Biochemist: The target is chromosome 2 open reading frame 69 from Sarcopterygii, possibly just one domain. Its site is largely loops, flanked by helices and strands.

Target sequence: MHQVPVRSAHKLLLHTVAGVISMCAGVSSVSSSPAVYRLPAVPGCEATKCNDVVLRPARESSQKPQHVVYFPGDVQNYRDVMASHPENFRWKQWSLEDVADMLSQRFPYSYIWIIKSSRMHLHKFSCYDNFVESNMFGAPKHSTELGAFKHLQSLLTNAFSAAQSLLVSQNNKYSVDRDYDLSKMDICPTYTTNGCPEKDNIIHSTIYLGMPSLKDSLSITVIGFSKGCVVLNQLLYELQEAIKDKDIQSFLANIKAMYWLDGGHSGGCDTWITNPEILKAFALTGIAVHTHVTPYQVRDIMRSWIGEEHRKFVQLLKKYNVKVENQLHFSYEMPSLDNHFQVHEVF

Starting minibinder: MELIELAKELVEKFKAKAKKGDVTIEEIGENIYIVRDEFGKIIVIAAKKDDDDTVYFLDTKGKLQVMNIKDLDEGERQDLISYQMALKEFFF

Structural biologist: The structures and changes in binding are all predicted, and none is measured. The binder's second helix lies against target F125, F137 and the S266–G268 loop, while its strands meet target L122 and M136. Each variant is compared with the incumbent, the best design so far.

Biochemist: What do the binder mutations D79S, S82G and E89D do together?

Structural biologist: They are computed to be favorable, giving a new incumbent. S79 keeps the hydrogen bond to the target's G268 backbone and adds contact with F137 and G267. G82 gives up a hydrogen bond to target G267. D89 still bonds to target Y296 but loses L337 and the R303 salt bridge. The binder shifts, bringing its F57 against target M136 and F137. Smaller side chains may let it settle better, though no single mutation can be credited.

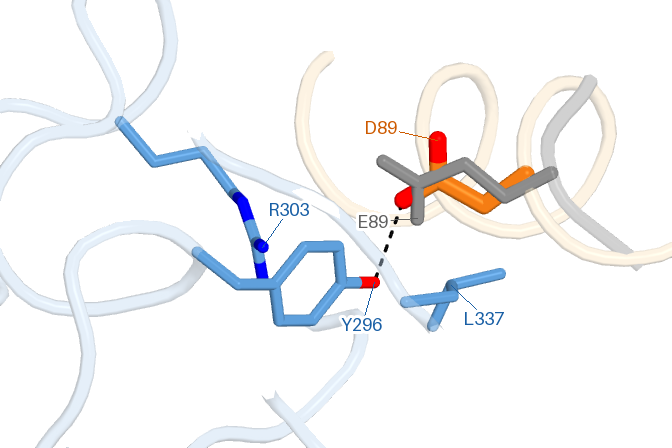
E89D with target Y296, R303 and L337; close-ups show old side chains gray, new ones orange and target residues blue. These views use one predicted model apiece and draw its polar contacts as dashes; the discussion ignores those that don't recur across predictions.

Biochemist: And E38R?

Structural biologist: The score is essentially unchanged. Glutamate rests on target P86, whereas arginine only grazes it, so this loop contact seems to matter little.

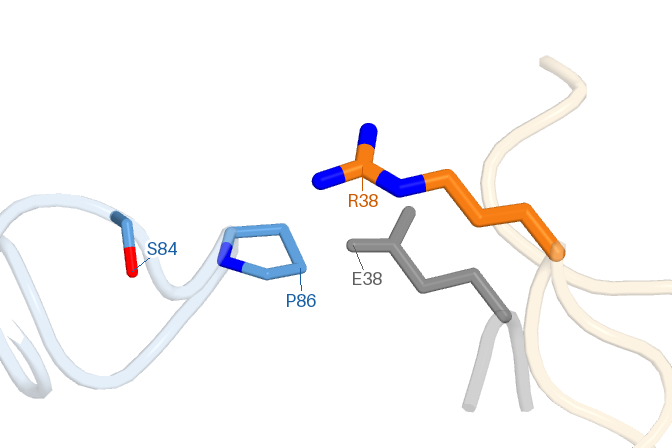
E38R with target S84 and P86.

Biochemist: What about E38Y, D89K and F90Y?

Structural biologist: The calculation strongly disfavors them and cannot place the binder reliably. Previously, E38 touched target P86, D89 bonded to Y296, and F90 nestled among D74, V75, F125 and L337. Lysine cannot accept a hydrogen bond as aspartate can, which makes it one suspect.

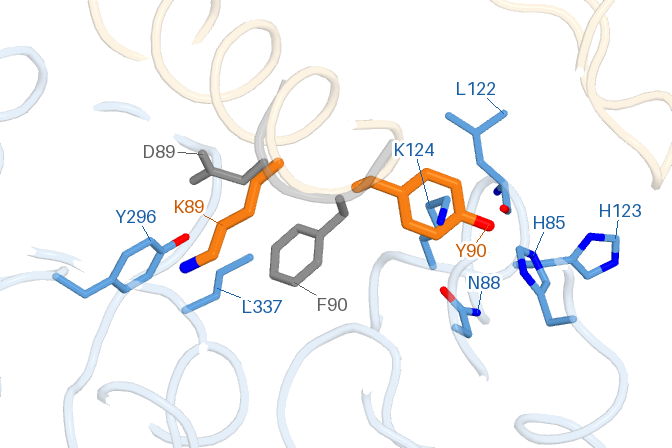
F90Y and D89K overlaid on the earlier pose, with target residues including K124, Y296 and L337.

Biochemist: How does A86K fare?

Structural biologist: It is far inferior by the score, with no dependable pose. Alanine sits against target F125, where a long, charged side chain probably lacks room.

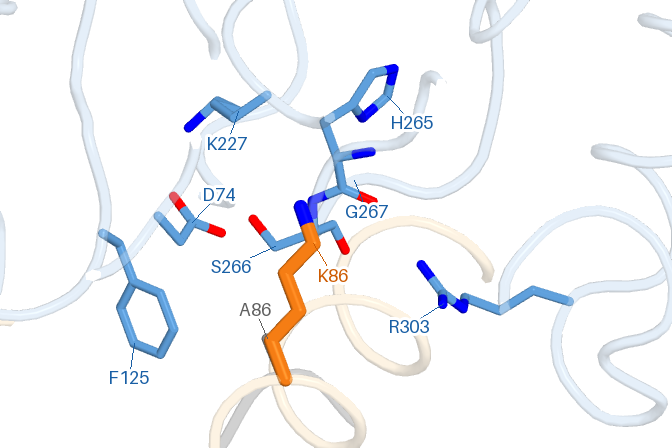
A86K overlaid on the earlier pose, with target residues including F125, K227 and R303.

Biochemist: Take Q65A, I81H and F91A.

Structural biologist: The set is computed to be very unfavorable, and its placement is uncertain. Q65 lay on target M136, I81 brushed M302, and F91 leaned on L122 and K124. The alanines remove packing surface, but this variant cannot apportion blame.

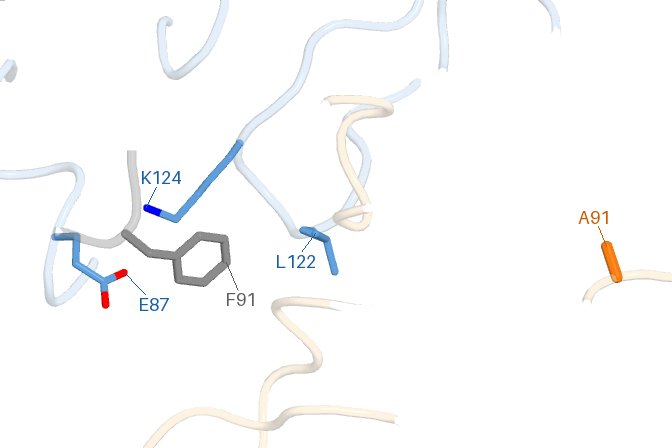
F91A overlaid on the earlier pose, with target E87, L122 and K124.

Biochemist: What happens with I43L?

Structural biologist: It ties with the incumbent. The binder shifts and leucine loses isoleucine's steady contact with target L122, apparently at little cost.

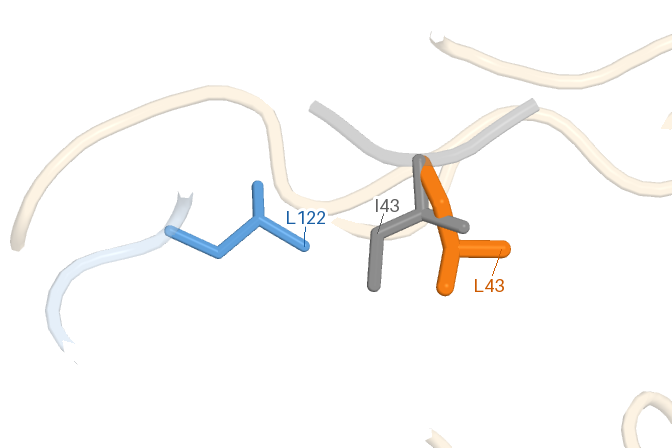
I43L with target L122.

Biochemist: And its neighbor, I42F?

Structural biologist: The calculation is indifferent. The pose moves, but either side chain only skims target L122, so the ring adds little interface.

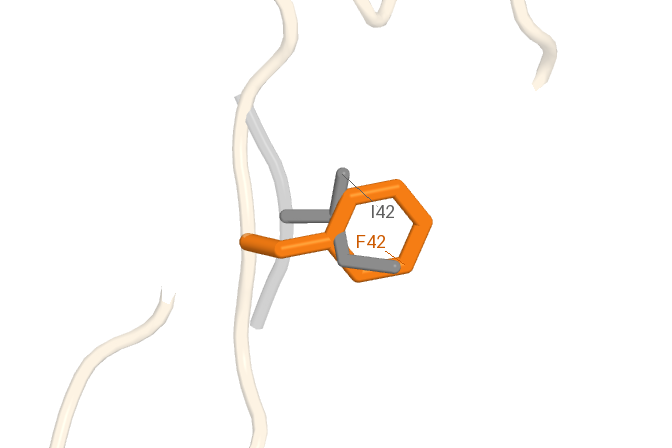
I42F, with no target residue near enough to draw.

Biochemist: How about D37F, Q65M and Q78Y?

Structural biologist: They come out about even, so the incumbent stays. F37 gains contact with target L122, M65 keeps M136, and Y78 keeps W305 but leaves G268. The pose shifts and adds contacts elsewhere, without a net predicted benefit.

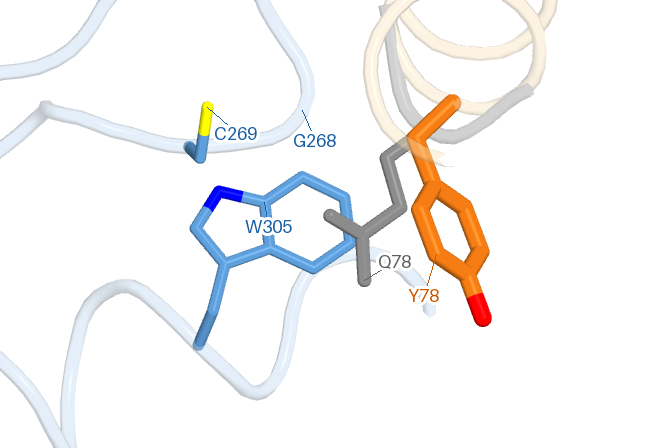
Q78Y with target G268, C269 and W305.

Biochemist: What does K41E do?

Structural biologist: It is favored by the calculation and joins the incumbent. Both side chains lie against target L122 and H123, so contacts don't explain the gain. A negative charge may better suit a target stretch that includes R119 and K124.

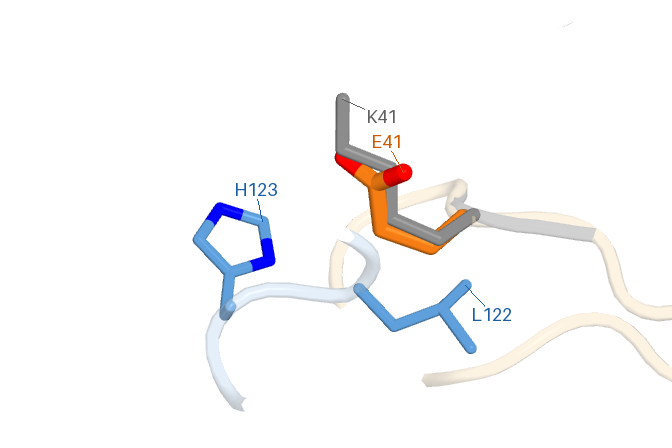
K41E with target L122 and H123.

Biochemist: And F91A alone?

Structural biologist: It is computed to be strongly unfavorable. The ring covered target L122 and K124, while alanine scarcely reaches K124. Binder Y83 also loses target H121, and binder D22 comes near the like-charged target E87. F91 seems to anchor the helix end, and its loss could account for the earlier Q65A, I81H and F91A result.

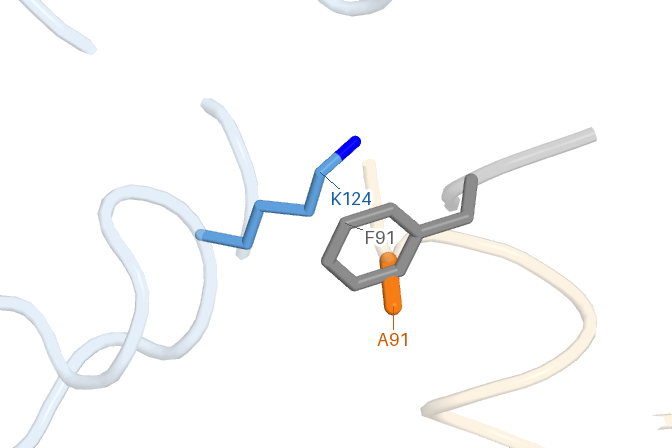
F91A with target K124, the old binder overlaid on the new pose.

Biochemist: What of T54D, D59N and T60Q?

Structural biologist: That variant is inferior by the score. Position 54 has no stable target contact either way, and N59 still touches target M136. Q60 retains the backbone hydrogen bonds to target R119 and M136 and adds contact with F137. These contacts don't account for the decline.

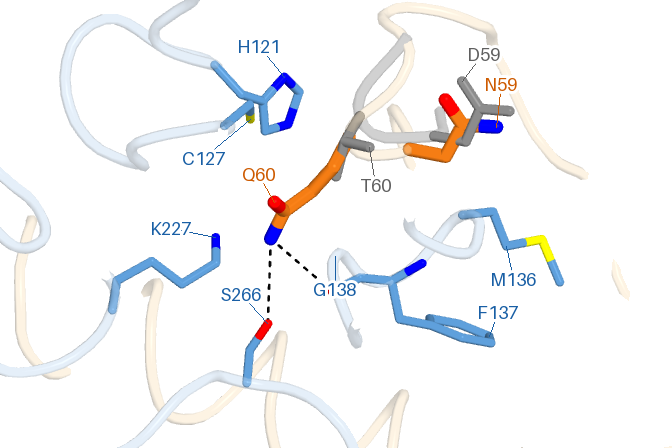
T60Q and D59N with target residues including H121, M136, F137 and G138.

Biochemist: Suppose we combine S79N, L87I and F91L.

Structural biologist: They are heavily disfavored by the calculation, leaving no trustworthy pose. S79 fitted against the target's G267–G268 backbone, L87 against F125, and F91 against L122 and K124. Even these conservative mutations alter shape, and any could spoil the fit.

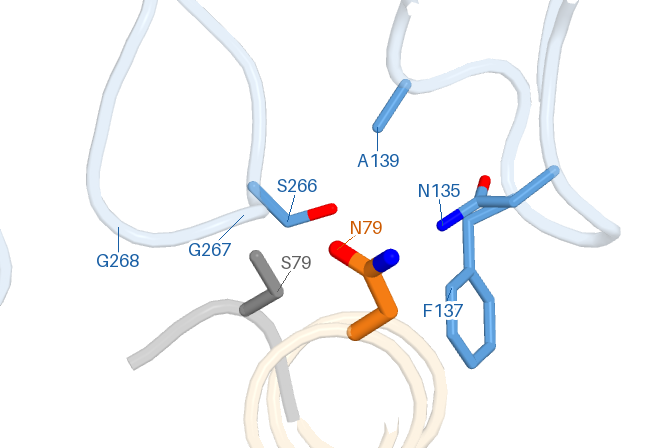
S79N with target residues including F137, G267 and G268.

Biochemist: And K17E, E38G and F57L?

Structural biologist: The result is far inferior by the score, and the binding mode is unresolved. K17 formed a salt bridge with target E87, which glutamate would be expected to repel. Glycine removes the side chain that met target P86, and leucine offers M136 and F137 less surface. Their separate effects are unknown.

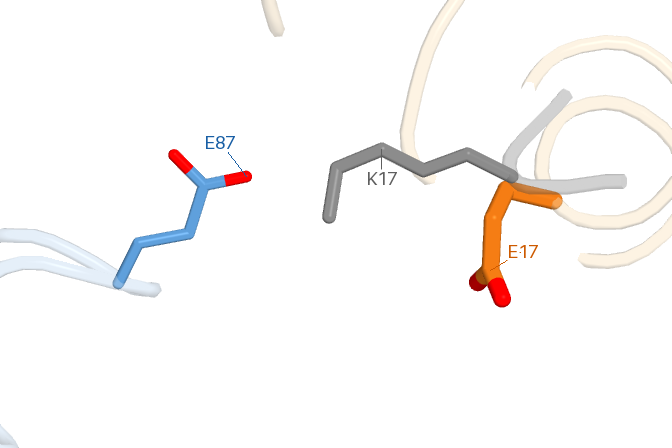
K17E overlaid on the earlier pose, with target E87.

Biochemist: Does Q78K change anything?

Structural biologist: The score holds about level. Lysine lies on target W305 as glutamine did, and also touches G268. This position appears to tolerate varied long side chains.

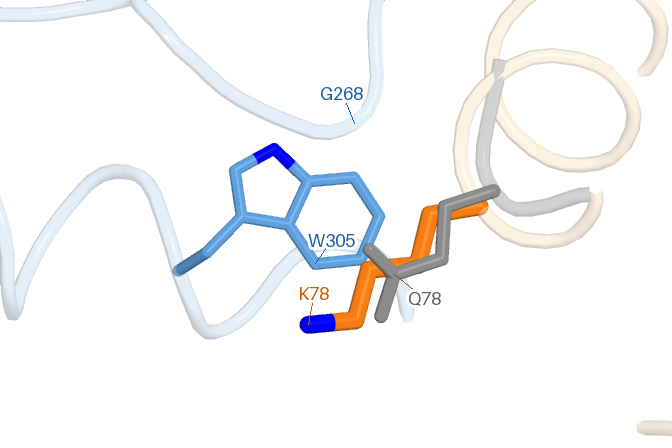
Q78K with target G268 and W305.

Biochemist: What about F90Y by itself?

Structural biologist: It is computed to be neutral and is not retained. Tyrosine preserves the ring's contacts and the backbone hydrogen bond to target K124, and additionally reaches target W91. That points toward D89K or E38Y as the trouble in the earlier combination.

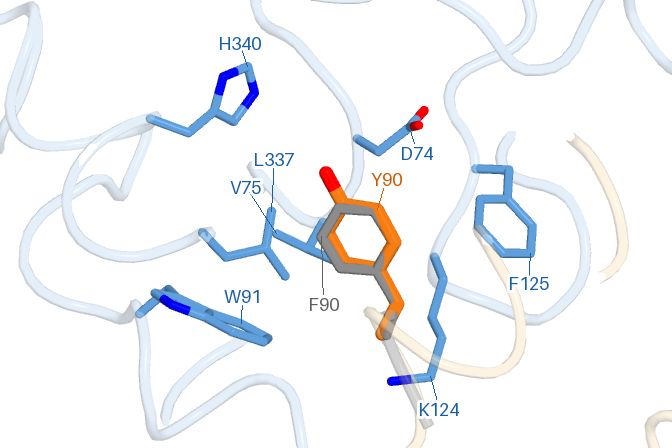
F90Y with target residues including V75, W91, F125 and L337.

Biochemist: How do S79D, G82V and F91M fare?

Structural biologist: The calculation disfavors them sharply and finds no convincing placement. Restoring aspartate puts charge back beside target G268, valine may crowd S266 where glycine barely reached it, and methionine replaces the ring on L122 and K124. Any could contribute.

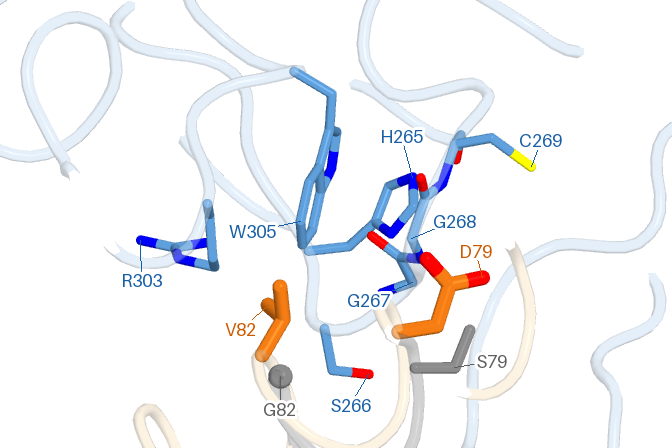
S79D and G82V overlaid on the earlier pose, with target residues including S266, G267 and G268.

Biochemist: And F91G?

Structural biologist: It is computed to be highly unfavorable. As with alanine, contact with target L122 vanishes, K124 is hardly touched, and binder Y83 loses target H121. The missing ring is the likely common cause.

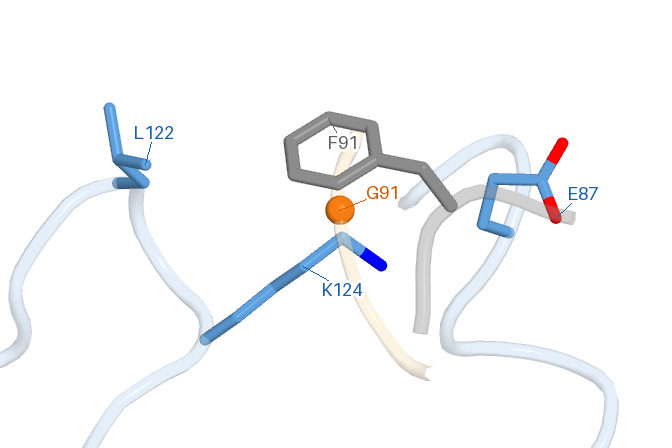
F91G with target E87, L122 and K124.

Biochemist: Which design is best overall?

Structural biologist: The one carrying K41E, D79S, S82G and E89D. It is far superior to the start by the score, and its interface is confidently predicted.

Final sequence: MELIELAKELVEKFKAKAKKGDVTIEEIGENIYIVRDEFGEIIVIAAKKDDDDTVYFLDTKGKLQVMNIKDLDEGERQSLIGYQMALKDFFF

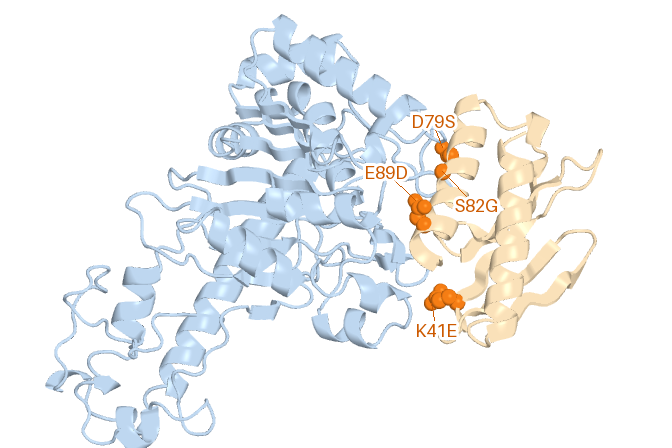
The final complex, with the target pale blue, the binder pale orange and side chains differing from the start as orange spheres.

Biochemist: So what does this target want from a binder?

Structural biologist: The predictions favor a close-fitting second helix. The clearest preferences are phenylalanine at binder position 91, against target L122 and K124, and a small residue such as alanine at 86, against target F125. Position 90 accepts phenylalanine or tyrosine. S79, G82 and D89 are favored as a set, with S79 and D89 hydrogen bonding to target G268 and Y296. On the binder's strands, glutamate is preferred to lysine at 41.

Binder L87 on target F125, F57 on target M136 and F137, and K17 paired with target E87 look worth keeping, though none was mutated alone. Binder positions 38, 42, 43 and 78 tolerate some change without predicted gain. The predictions argue most clearly against trimming F91 or putting lysine at 86, and more tentatively against lysine at 89 or enlarging 79 and 82.